# Tuning a minibinder against bacterial dTTP/UTP pyrophosphatase

A tryptophan lies midway along a surface strand of bacterial dTTP/UTP pyrophosphatase, with arginines on one side and a glutamate on the other. The starting minibinder pairs its first strand with this one and also reaches nearby helical residues. Every structure and outcome here is computed, and nothing has been measured.

Target sequence: MPLILASASPRRKELLKQIGVECWVVPSEIEEEQLPGEDPVRYALRLATDKAREVAGRYPSRLVLGADTIVLLDQAILEKPLTRPRARQMLRQLSGRENVVITAFALVLQERDLLIRRWVETRVKMKALTEREIEGYLDTGEPLDKAGAYGIQGKGVLLVESIQGCYTNVVGLPLPALAEALGEIGIALW

Starting binder: SEGEAFPNPFAEVLLRREGENRFLVEWFTEAEGEELEEAERYVAEVLERLKRRYPRATFELVRR

Co-folded model of the target and the binder:
């Protein structure tokens, strides 16, 4: 039976397809708000877990995958900018600097009390961006719905100088770590 | 870096890989009094489980 993906992210669905994991998409309905003073890794883990558990409650016999991705700059979580001026501000802050992308995921099978929670951190070095590059990227519309105002897929790839870590983690789901977790519960991908 | 999380009602334990055979074990609790003793017992149980899982590794234990 297919895994349930508790995420509306088309990038996560495409990543699962890339490694031959068939999934049904059932978006979760939880509030995504950081608690006061909450450690960023714990925040991402909590959201990934809450998404997986909310959907698993509706499908208790199915394996459910929840995930959450955040971008850190200088210990601050960069949210989705939602507006062009905010996205411009974030891109200026990121320009020429290293940020950390954290993706957490949770695997839940409710009727068997299965819960696996993991996270991966990847360092992303941004180019020193000119104002022309920033405006050009903003014109694509890609930044508005992405944490930190950028995505490494699409034209956002042109903004990234290098990464240290897992590429698919930056896209939105660390496939090597996920494959290890699936293997531990008896799901082999090769 | 990467890691794994182990929660119970009293504490959350994060296992973070810092090197090939070196881990940082961070733990968090809002528990006080007798519940803090339960949190500490859980952390010790997780640590013992991790030592069996990674018998050649070293672990640094830190409460946040």

## Round 1: F28L

Phe28, on the binder's third strand, rests against the target's Arg42. Should F28L be a priority when choosing which binders to make?

No, predicted binding falls sharply, and the change is dropped. The variant cannot be placed on the target with confidence, so its contacts are unknown. Leucine may be a poor substitute for a flat aromatic ring, which can attract arginine's positive charge.

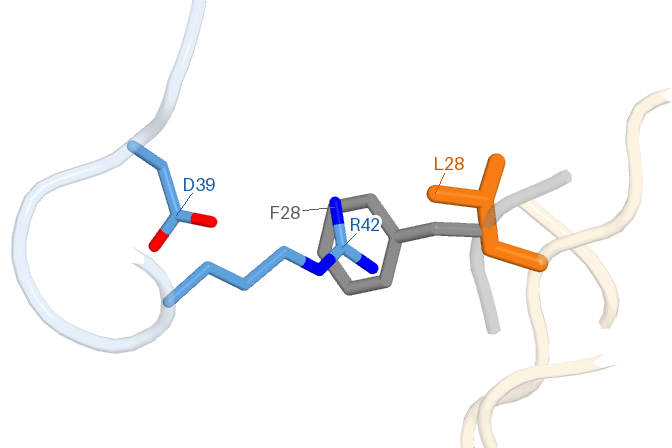
F28L is shown with the old side chain in gray, the new one in orange, and the target's Asp39 and Arg42 in blue. These views use one predicted model apiece and draw its polar contacts as dashes; some don't hold up in repeat predictions, and the text doesn't count them.

## Round 2: E26R

Glu26, also on the binder's third strand, has no consistent contact with the target. Would E26R be a step backward?

Yes, modelled binding worsens, so Glu26 stays. The arginine forms a salt bridge with the target's Asp39, and binder Leu14 gains contact with target Val41. However, binder Ser1 loses a hydrogen bond to target Glu121, and binder Glu2 leaves target Val120. Those losses may outweigh the gains.

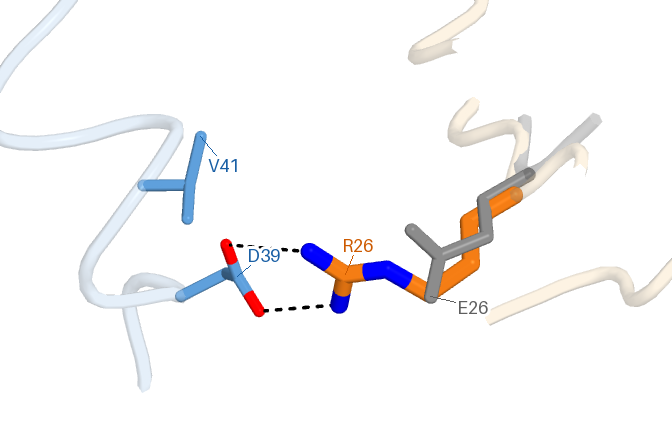
E26R is shown with the target's Asp39 and Val41.

## Round 3: E12A

Glu12, on the binder's second strand, lies against the target's Arg42 and forms salt bridges with both Arg42 and Arg117. What would E12A do to target engagement?

Engagement is predicted to be much weaker, and the change is rejected. No reliable bound arrangement emerges. The likely cause is the loss of a negative charge that links two target arginines, one on a helix and one on a strand.

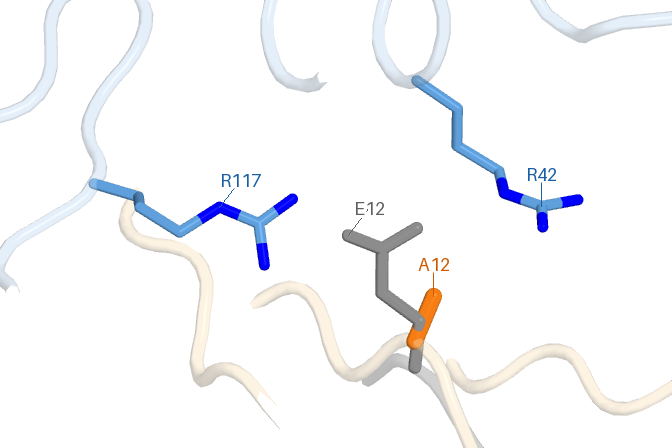
E12A is shown with the target's Arg42 and Arg117.

## Round 4: S1Y

The binder's Ser1 meets the target's Glu121 through backbone pairing and additional hydrogen bonding. Does S1Y deserve priority?

No, expected binding falls, and serine remains. Tyrosine preserves the backbone pairing but loses the additional bond, while binder Glu2 loses touch with target Val120. Serine's short reach probably places its hydroxyl where tyrosine's cannot go.

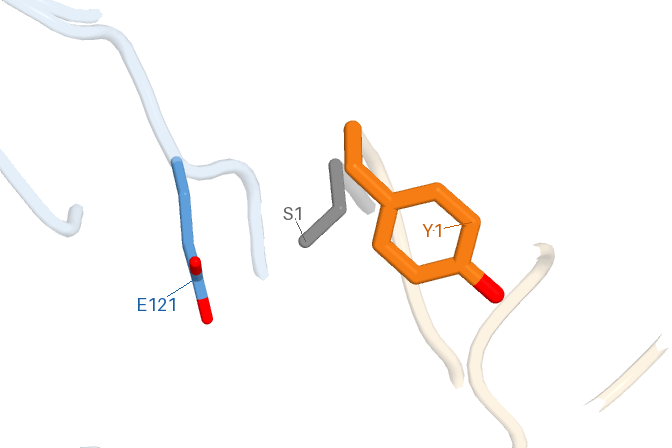
S1Y is shown with the target's Glu121.

## Round 5: P7I

Pro7, on the binder's first strand, sits against the target's Arg117. Would P7I set this binder back?

No, it is a predicted step forward, and P7I joins the best design so far. Ile7 touches the same arginine, so the contacts alone do not explain the gain. Isoleucine generally suits strands better than proline, and it may also fit more snugly along the arginine's hydrocarbon stem.

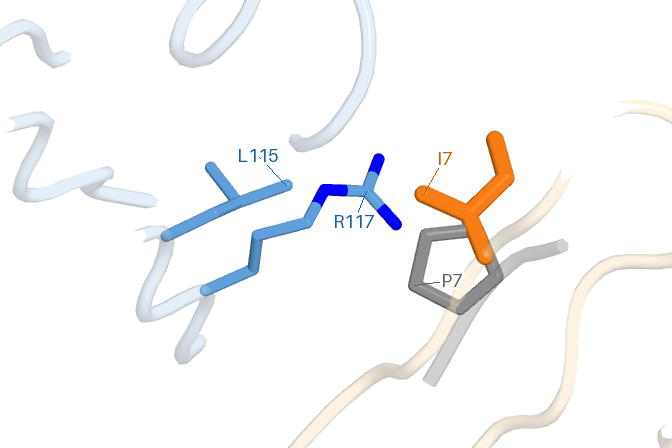
P7I is shown with the target's Leu115 and Arg117.

## Round 6: T58S

Thr58, on the binder's fourth strand, makes no lasting contact with the target. How would T58S affect engagement?

Predicted engagement is about the same, and the change is not kept. Serine finds no regular partner either, which suggests that threonine's extra methyl group matters little to the interface.

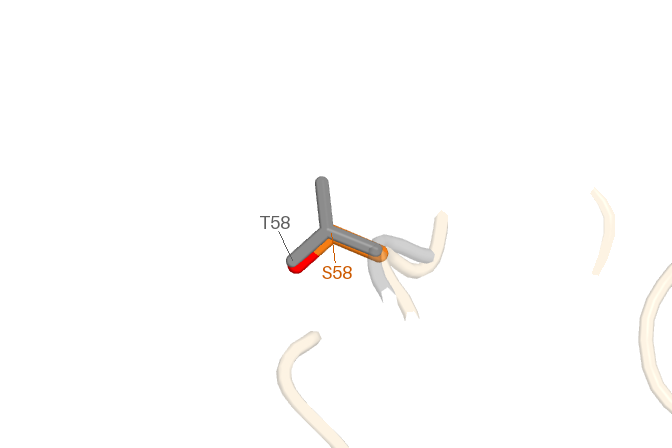
T58S is shown with no target residue close enough to draw.

## Round 7: F28Q

F28Q replaces the binder ring that meets the target's Arg42 with a polar amide. Should this variant be among the first made?

No, computed binding drops steeply, so Phe28 stays. Glutamine only grazes Arg42. The target's Arg117 also loses its packing with binder Ala5 and its salt bridge with binder Glu12, suggesting that the ring helps hold the wider interface in position.

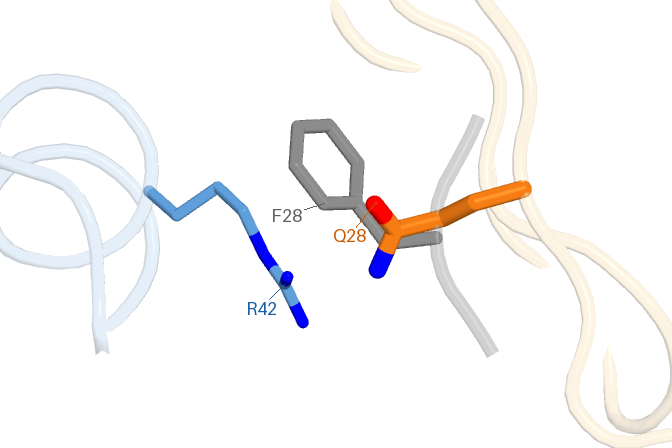
F28Q is shown with the target's Arg42.

## Round 8: E4D

Glu4, on the binder's first strand, lies along the target's Arg118 and forms a salt bridge with it. Would E4D be a step backward?

Yes, predicted binding worsens, and glutamate is retained. Aspartate keeps both interactions, so no missing contact explains the result. Its shorter side chain may reach the arginine with less favorable geometry.

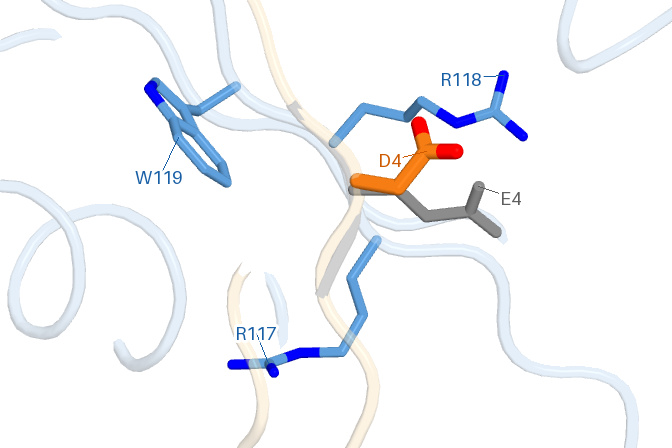
E4D is shown with the target's Arg117, Arg118 and Trp119.

## Round 9: L15A

Leu15, on the binder's second strand, only brushes the target's Trp119. What does L15A mean for engagement?

Stronger engagement is predicted, and the best design so far now carries P7I and L15A. Alanine's contact with Trp119 is also marginal, leaving the gain unexplained. Perhaps a smaller side chain lets the binder's sheet settle more comfortably against the target.

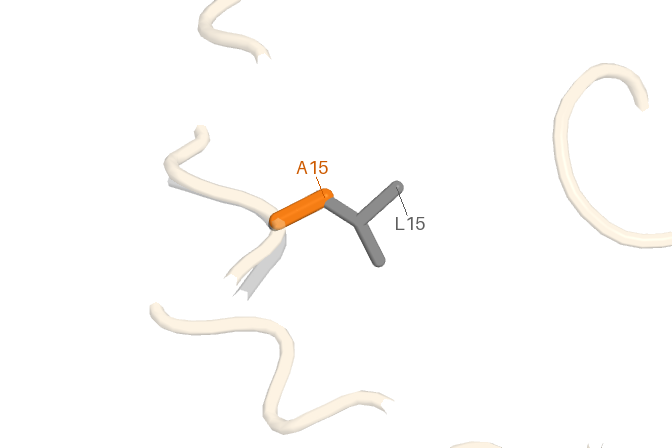
L15A is shown with no target residue near enough to include.

## Round 10: E30D

Glu30 sits in a binder loop without a regular target partner. Is there reason to prioritize E30D?

Not particularly, since modelled binding is essentially unchanged, and Glu30 stays. Aspartate has no consistent contact either. Shortening the side chain while keeping its charge probably alters little that the target encounters.

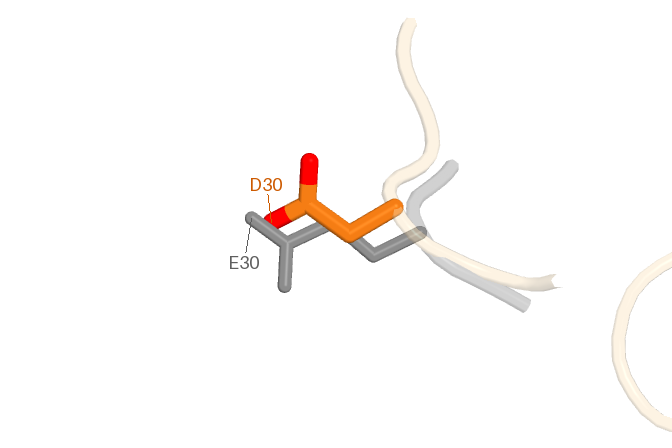
E30D is shown with no target residue within drawing range.

## Round 11: R52A

Arg52, on the binder's helix, makes no persistent contact with the target. Would R52A lose ground?

No, the prediction is more like standing still, and the change is left out. Alanine also lacks a stable target contact, so neither length nor positive charge appears important for binding here.

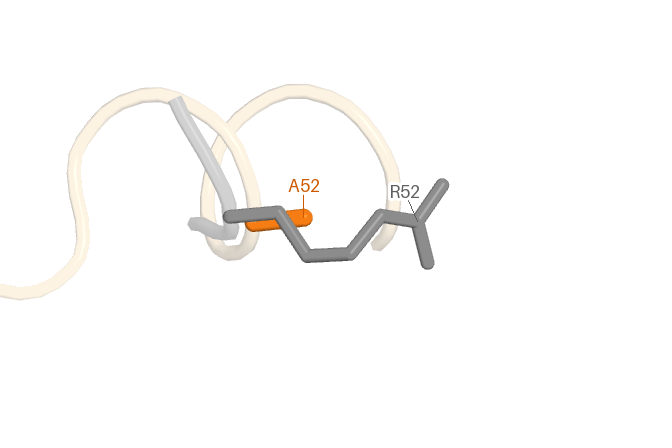
R52A is shown with no target residue close enough to appear.

## Round 12: F28M

F28M puts a flexible, hydrophobic side chain where the binder's ring leans on the target's Arg42. What happens to engagement?

It is expected to be far weaker, so the ring remains. Methionine still lies against Arg42, but binder Leu14 loses the contact with target Val41 that it makes in the best design so far. Simply touching the arginine seems insufficient, perhaps because the ring's shape and aromatic face both matter.

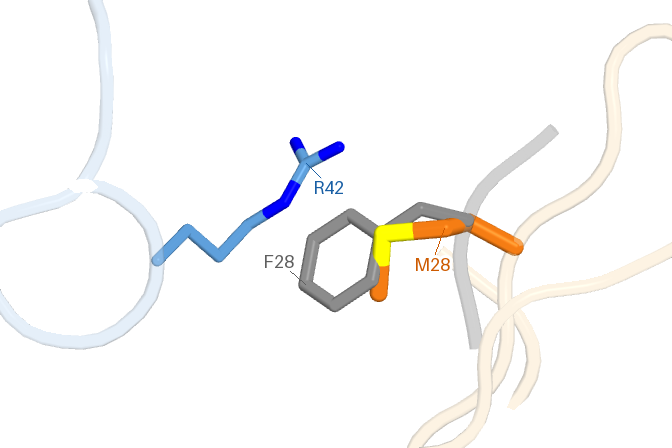
F28M is shown with the target's Arg42.

## Round 13: E26R

With P7I and L15A in place, the binder's Glu26 still has no consistent target partner. Should E26R get priority in this setting?

There is no particular reason, as predicted binding is about level, and the change is not adopted. Arg26 again forms a salt bridge with target Asp39, now without the losses seen in round 2. That may explain why the penalty disappears, while the bridge itself seems to offer little net benefit.

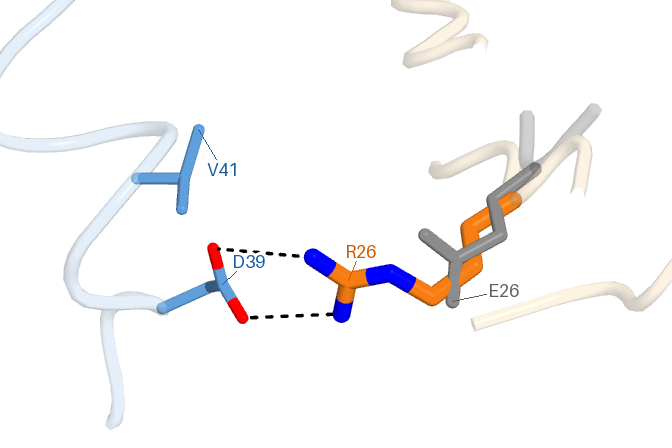
E26R is shown alongside the target's Asp39 and Val41.

## Round 14: F28D

F28D trades the binder ring beside the target's positively charged Arg42 for a short, negative side chain. Would that be a step backward?

Yes, computed binding is far worse, and the change is discarded. Aspartate scarcely reaches Arg42. Target Arg117 loses its packing with binder Ala5 and its salt bridge with binder Glu12, and binder Leu14 parts from target Val41. Binder Arg53 gains packing against target Glu184, but binder Arg64 approaches the like-charged Arg42. An opposite charge apparently cannot replace the ring's reach and surface.

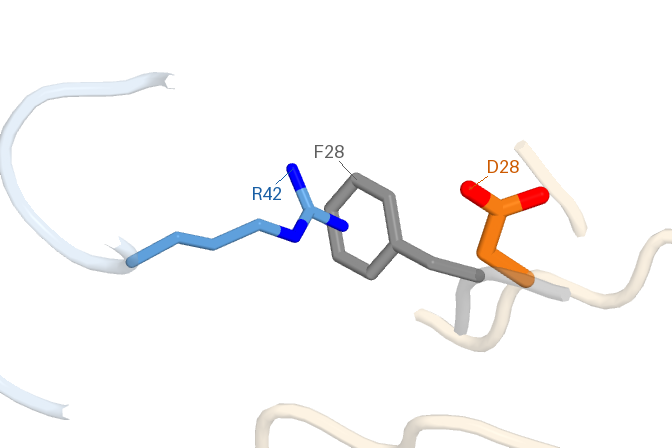
F28D is shown with the target's Arg42.

## Round 15: S1L

The binder's Ser1 still holds the target's Glu121 through backbone pairing and further hydrogen bonding. How would engagement respond to S1L?

Weaker engagement is predicted, so serine stays. Leucine keeps the backbone pairing and rests against Glu121, but the further bond disappears. As with tyrosine, added bulk seems a poor trade for a small hydrogen bond donor.

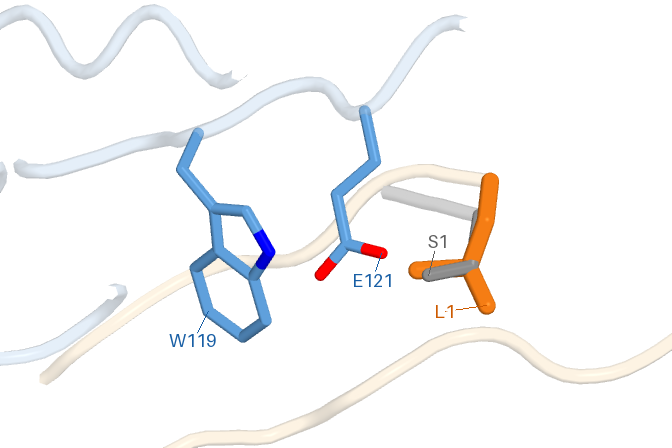
S1L is shown with the target's Trp119 and Glu121.

## The final design

The best design overall carries P7I and L15A. It is predicted to bind far better than the starting design, and its interface is modelled with confidence.

Final binder: SEGEAFINPFAEVLARREGENRFLVEWFTEAEGEELEEAERYVAEVLERLKRRYPRATFELVRR

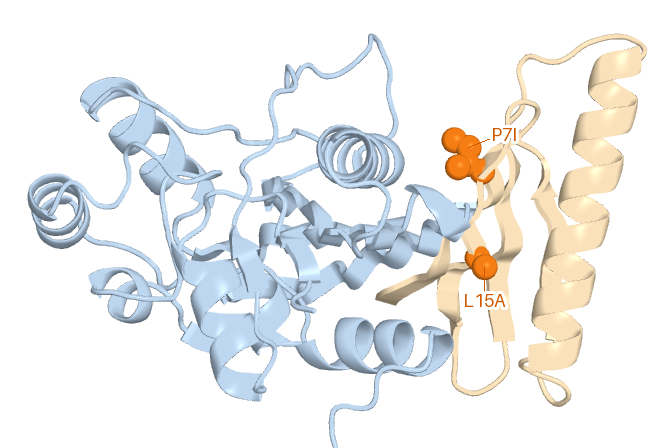
The final complex shows the target in pale blue and the binder in pale orange, with the side chains changed by P7I and L15A as orange spheres.

## What this target wants from a binder

The predictions favor a binder strand whose positions 1, 3 and 5 pair through the backbone with the target's Glu121, Trp119 and Arg117. Along that binder strand, they prefer serine to tyrosine or leucine at position 1, glutamate to aspartate at position 4, and isoleucine to proline at position 7. On the next strand, alanine fares better than leucine at position 15, for reasons the contacts leave open.

The most sensitive positions tested face the target's Arg42. Here the predictions favor an aromatic ring at binder position 28 and a glutamate at position 12, which also reaches target Arg117. Binder Leu14 supplies hydrophobic contact with the target's Val41, Arg42, Leu45 and Trp119. Binder Arg16 meets target Trp119 and Glu121, and binder Arg53 forms a salt bridge with target Glu184. These last three binder positions are never varied, so their preferences remain untested.

The predictions argue against replacing the binder's Phe28 with a nonaromatic side chain, stripping Glu12 back to alanine, or adding bulk at position 1. They show no gain from bridging to the target's Asp39, or from the changes tried at binder positions 30, 52 and 58.